# Shaping a minibinder against a caspase family protein

The target, a caspase family protein from the Terrabacteria group: MPALENAHALIVGIANYQKINPLPATVLKDAQDIYNLLVSPNYGGYVPDNVQLLLDSQATQANLREALSSIAQKSDVDSSVVIYISSHGGQVDFGPHAGEYLLPVDADCTSGTSLAETAIAGTDFTEALRAIPARKLVVIFDCCHARGIGQPEHPGHRVLPHSQCHWLLVLP

The starting binder, 76 residues long: KDNVEVEFEPKEEDVEFDEEERKIIKKFMEKIAKSKNIAGIFEQLNQFDKELEEYAKKKGREGPPYFIVVIRSSSR

This is the structural model for those sequences.
Amino acid sequence: MPALENAHALIVGIANYQKINPLPATVLKDAQDIYNLLVSPNYGGYVPDNVQLLLDSQATQANLREALSSIAQKSDVDSSVVIYISSHGGQVDFGPHAGEYLLPVDADCTSGTSLAETAIAGTDFTEALRAIPARKLVVIFDCCHARGIGQPEHPGHRVLPHSQCHWLLVLP
Amino acid sequence: KDNVEVEFEPKEEDVEFDEEERKIIKKFMEKIAKSKNIAGIFEQLNQFDKELEEYAKKKGREGPPYFIVVIRSSSR
Repeated sequence: MPALENAHALIVGIANYQKINPLPATVLKDAQDIYNLLVSPNYGGYVPDNVQLLLDSQATQANLREALSSIAQKSDVDSSVVIYISSHGGQVDFGPHAGEYLLPVDADCTSGTSLAETAIAGTDFTEALRAIPARKLVVIFDCCHARGIGQPEHPGHRVLPHSQCHWLLVLP
Repeated sequence: KDNVEVEFEPKEEDVEFDEEERKIIKKFMEKIAKSKNIAGIFEQLNQFDKELEEYAKKKGREGPPYFIVVIRSSSR
């Protein structure tokens, strides 16, 4: 198959968190498998330079924000974009930081404030998606590994242990 | 068995899909919902992409309407 020069992807797999209980190592394997599938000439055909793979220590808040910005800069209206994320989600229930969050490897869930400062708000992620000019944008949240993850719950904020990340349902 | 939830949204409020595009989208959503693993999801995404591009070309368009697909996959 010819290479898909105008296809871009971001693949994120986070198991070994710095301050949060880990997810199973299969999270990393699945992310790696998706990368291999996308860049395979016999399957996805993505140009490797257009596919970002962020695993564990690579998947910091800063790197995730930069990767989303890079996709928006590199893509155009004719692009196809795939974003795959297997990681923890988070939620803050009250206050100025209330909302849902994508948890980078360096997320700090000690307080609602620390969570908001170190994670990526669902609204920020949605805005980043909207800034991507591509006609075809696919976001995959793979939460098959979230079940059974024990994390201390705090009043007013928590790590989301399952596939109930709903903050991407509507883009204005 | 794995659960796959799929939501398909136009990227912009004013985007409208015609009848044939709606058929292609419906077929895609049905196949995605029956997918057993992530590789199957990507296979269906590839087929979906091809069908939309072929239809857009047939209609003399530069490409399909803008859309966002959100897929939430979970396994036991």

The site centres on a target strand running from K136 to D142, with a loop at each end and a nearby helix carrying target I34, L37 and L38. The binder's second strand pairs with the target strand through backbone hydrogen bonds, while its second helix covers the adjoining hydrophobic side chains. Every residue numbered above 76 belongs to the target.

All structures and outcomes here are computed predictions, not measurements. Each design makes one or more swaps in the baseline, the best binder so far.

## The helix and the loops

The first design swaps I41→P in the binder's second helix and scores below the baseline. Both residues only graze target I140, so the likelier cost is proline's tendency to disrupt a helix.

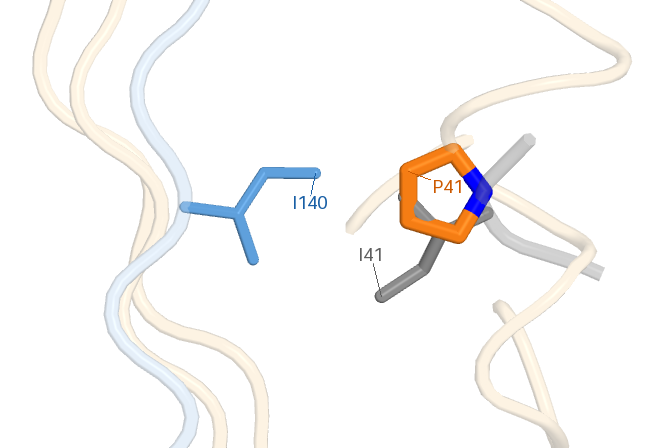
I41→P beside target I140, with the old side chain gray, the new one orange and the target's residues blue. In every panel, a dashed line is a polar contact in that particular model; some don't hold up in repeat predictions, and the text doesn't count them.

Combining K11→E in a loop with L45→F in the helix has a large negative predicted effect. Binder K11 hydrogen-bonds to the backbone of target I132 and A134, and binder L45 rests on V138. The variant cannot be placed reliably on the target, and neither swap can be blamed alone.

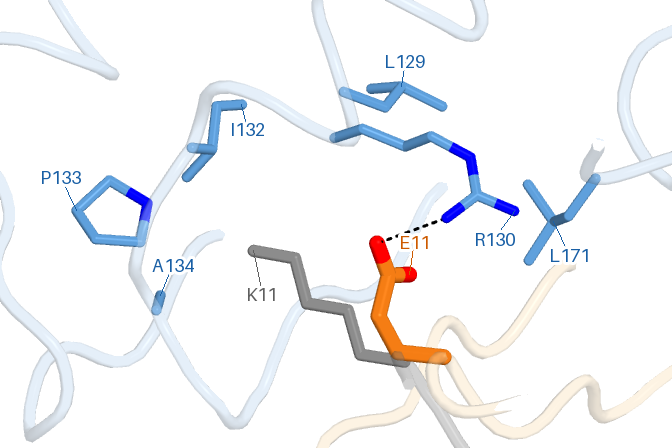
K11→E near target R130, I132, P133 and A134.

With Y66→I, in the loop before the second strand, the binder is predicted to bind much more tightly and becomes the baseline. Tyrosine lies against target V77, A134 and R135. Isoleucine instead packs against K136 and takes on the backbone bonds to R135 and L137 previously made by binder F67. The strand appears to slide by one residue, perhaps because β-branched isoleucine favors an extended backbone. The gain comes despite the loss of binder K11's hydrogen bonds.

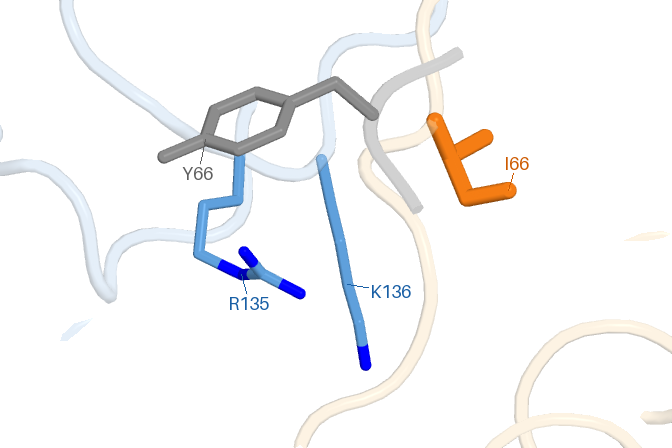
Y66→I beside target R135 and K136, with the old binder laid onto the new pose.

## The hydrophobic patch and the paired strand

The next design joins I38→V and F42→L in the helix with I71→W in the strand, and is predicted to bind more weakly. Valine keeps the contacts with target I34 and Y84, and tryptophan settles against F141, C165 and H166. However, binder F42 covers target I34, L37, L38, V82 and I140, a patch that leucine only skims. That lost packing is a plausible cause, though it is not isolated.

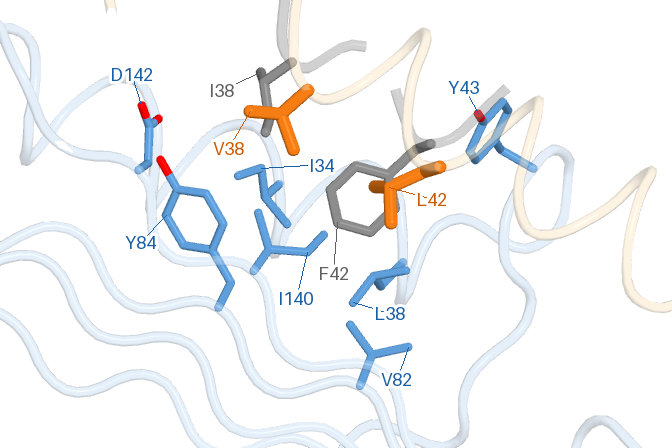
F42→L and I38→V among target I34, L38, V82, Y84 and I140.

The strand swap V70→E scores far below the baseline. In this pose, valine pairs with the backbone of target V139 and F141 and leans on I140. With glutamate, no dependable pose emerges, probably because burying a charge among hydrophobic groups is costly.

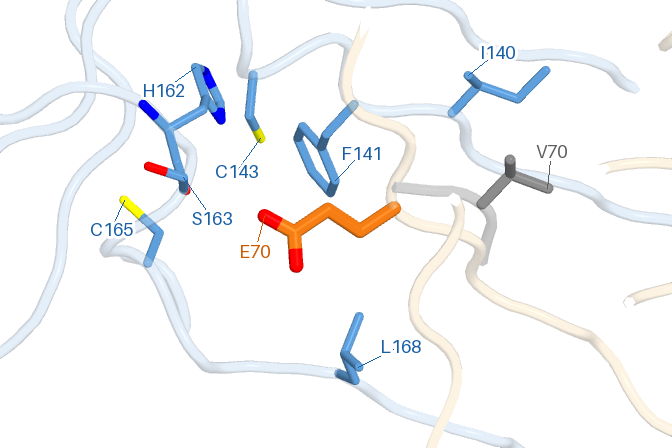
V70→E near target I140, F141, C143 and C165.

For E13→R in a loop together with I71→V, the predicted effect is negative. Binder position 13 has no lasting contact either way, and valine packs against target C165, which isoleucine only brushes. Binder D2 loses its contact with C144, but these changes offer no clear explanation.

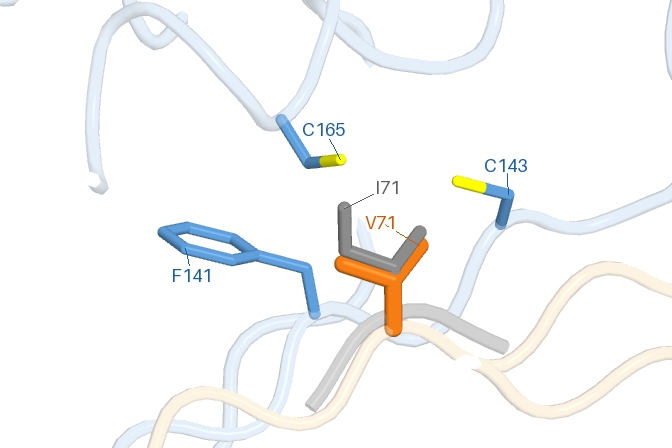
I71→V beside target F141, C143 and C165.

Another design combines I71→V with I66→A and, in the first strand, E7→S. It scores above the baseline and replaces it. Binder position 7 makes no steady contact before or after. Alanine gives up position 66's backbone pairing and rests on target R135, while V71 now pairs with V139 and F141 and packs against I140. The strand thus regains its starting alignment, and binder K11 again bonds to I132. No single swap earns the credit, but V71 shows how a residue's role depends on the pose.

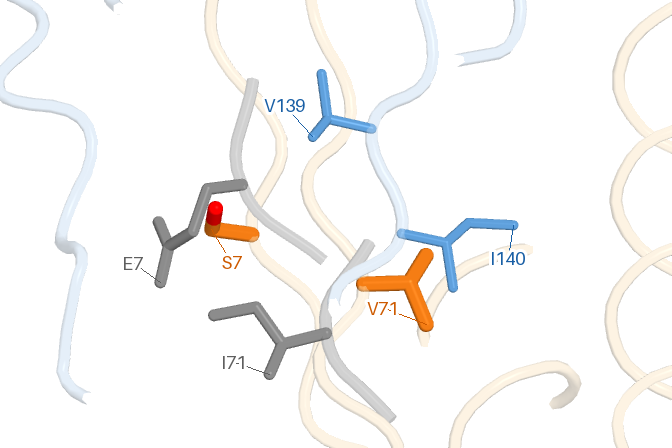
I71→V and E7→S with target V139 and I140, the old binder laid onto the new pose.

Further along the strand, R72→H and S73→V have a positive predicted effect, and both enter the baseline. Arginine lies on target F141 and bonds to the backbone of C165, whereas histidine packs against C165 and H166. Valine keeps serine's backbone bonds to F141 and C143 and adds contact with C144. Its strand preference and extra nonpolar surface may help, although histidine could contribute too.

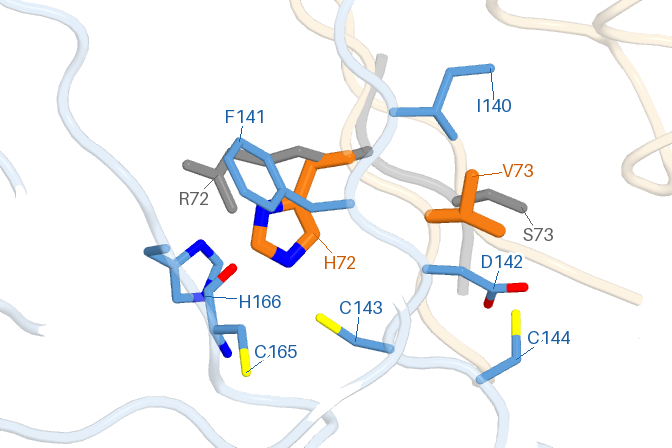
R72→H and S73→V near target F141, C143, C144, C165 and H166.

## The two ends of the strand

A design carrying D2→G in the first strand and A66→L is predicted to bind far more weakly. Glycine loses a faint contact with target C144, while leucine sits on R135 as alanine does. Binder P64 leaves K136, hinting at a disturbed loop, but the contacts do not account for so large a drop.

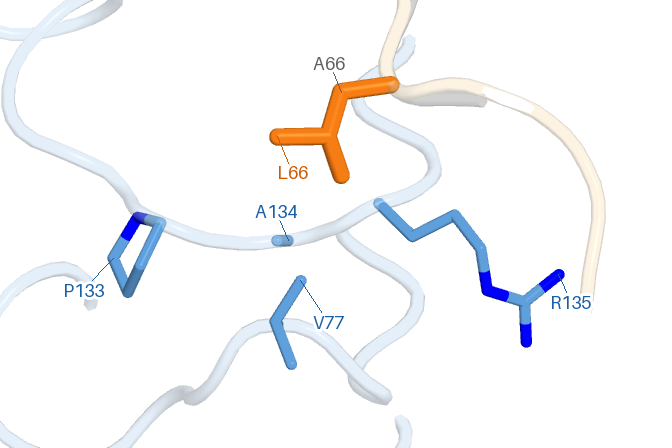
A66→L beside target V77, P133, A134 and R135.

Together, P10→A, G63→Y and S75→Y score far below the baseline. Binder position 10, in the first strand, has no stable contact either way. In the loop, Y63 reaches target D78 and R135, but binder P64 loses its packing against R135 and K136. At the strand's far end, Y75 still touches C144 but lacks serine's hydrogen bond to its backbone. Either loss may outweigh the new contacts.

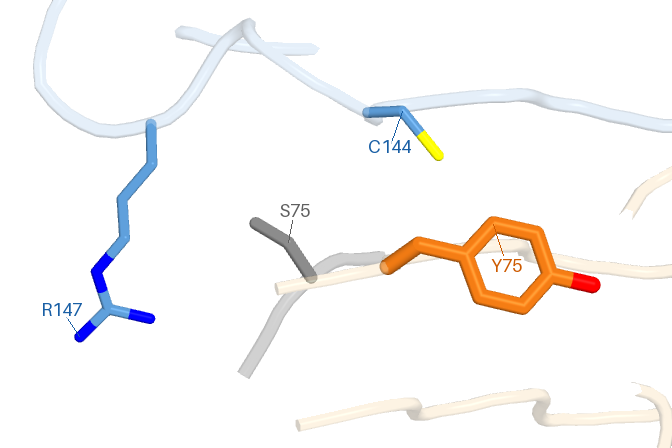
S75→Y beside target C144 and R147.

The swaps P65→S, V73→R and R76→Y have a strongly negative predicted effect. Binder loop positions 65 and 76 remain marginal contacts. R73 keeps the backbone pairing but trades packing on target C144 for a salt bridge with D142. The pose shifts and binder S75 loses its bond to C144, suggesting that the charge pair comes at the expense of the surrounding fit.

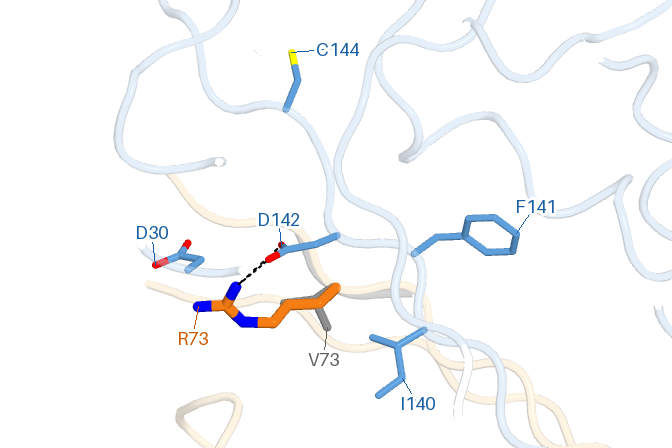
V73→R near target D30, F141, D142 and C144.

With G63→Q and V73→N, predicted binding is much weaker. Glutamine hydrogen-bonds to target D78 and R135, where glycine hardly makes contact. Asparagine, like arginine, turns from C144 to D142, and binder S75 again loses its hydrogen bond. This points to a preference for valine at 73, though the loop may also need glycine's flexibility.

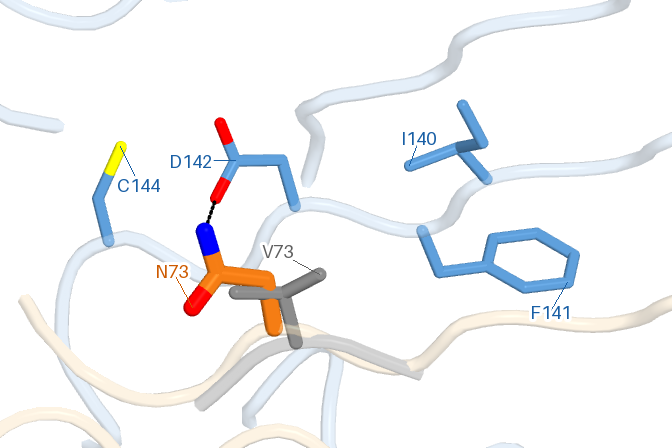
V73→N near target I140, F141, D142 and C144.

## The rim and the helix face

Pairing E13→R with the helix swap E53→M leaves predicted binding about the same, so the baseline stays. Arginine packs against target P172, which glutamate only grazes, while methionine gives up a salt bridge to K136. Either both changes matter little or they cancel.

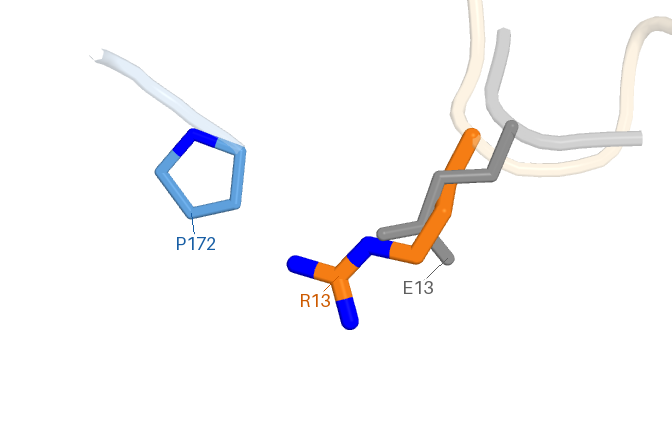
E13→R beside target P172.

The design with E43→F in the helix, A66→W in the loop and S74→Y in the strand scores far below the baseline. Phenylalanine loses a light touch on target Y43. Tryptophan adds packing on V77 and a bond to the backbone of P133, and tyrosine firms up contact with C143. Binder P64, however, no longer packs against R135. Crowding of the loop is one possible reading, but the swaps are not separated.

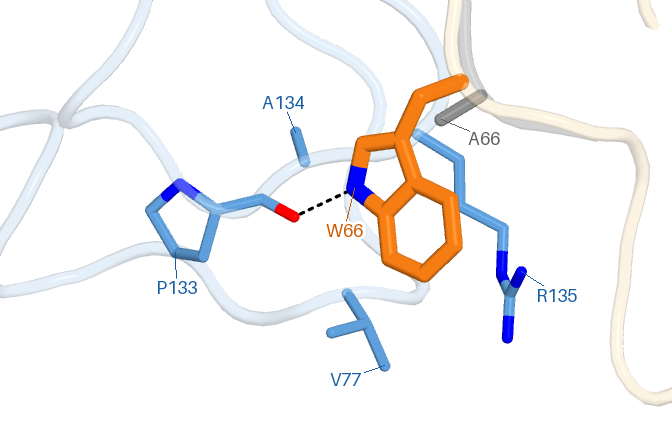
A66→W among target V77, P133, A134 and R135.

On its own, the helix swap L45→K is predicted to weaken binding greatly. Leucine rests on target V138. Lysine lies against V82 and V138 and hydrogen-bonds to S80, while binder D49 loses its salt bridge to K136. The new bond probably cannot repay the cost of placing a charge on this hydrophobic surface.

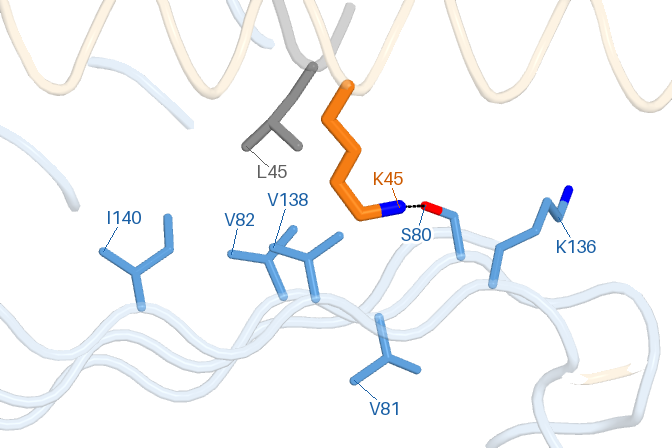
L45→K among target S80, V82, K136 and V138.

## What the target wants

The best design carries E7→S, Y66→A, I71→V, R72→H and S73→V. It scores far above the start, and its interface is predicted with confidence.

Its sequence: KDNVEVSFEPKEEDVEFDEEERKIIKKFMEKIAKSKNIAGIFEQLNQFDKELEEYAKKKGREGPPAFIVVVHVSSR

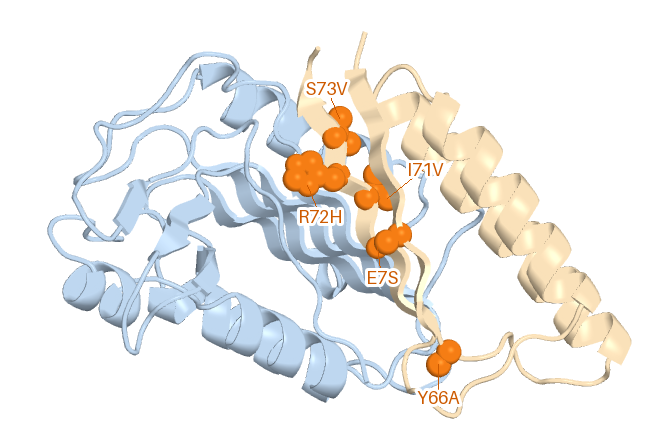
The whole final complex, with the target pale blue, the binder pale orange and side chains that differ from the start as orange spheres.

The predictions favor a hydrophobic binder strand whose F67, V69, V71 and V73 pair with the target backbone from R135 to C143. Between them, binder I68, V70 and H72 cover L137, F141, C165 and H166, and the small, polar S75 bonds to C144. On the binder helix, they favor nonpolar I38 and L45 and a large aromatic F42 over the patch formed by target I34, L38, V82, V138 and I140. At the rim, acidic binder D49 meets K136 and binder K11 reaches the target backbone, while the salt bridge from binder E53 appears less important.

They disfavor proline within the helix and charge at hydrophobic contacts such as binder positions 45 and 70. With less certainty, since the swaps come in groups, they favor keeping binder G63 and A66 small in this pose and avoiding arginine or asparagine at 73. Isoleucine also serves at 66, but with a different strand alignment. Added contacts tend not to pay when the existing fit at either end of the strand loosens.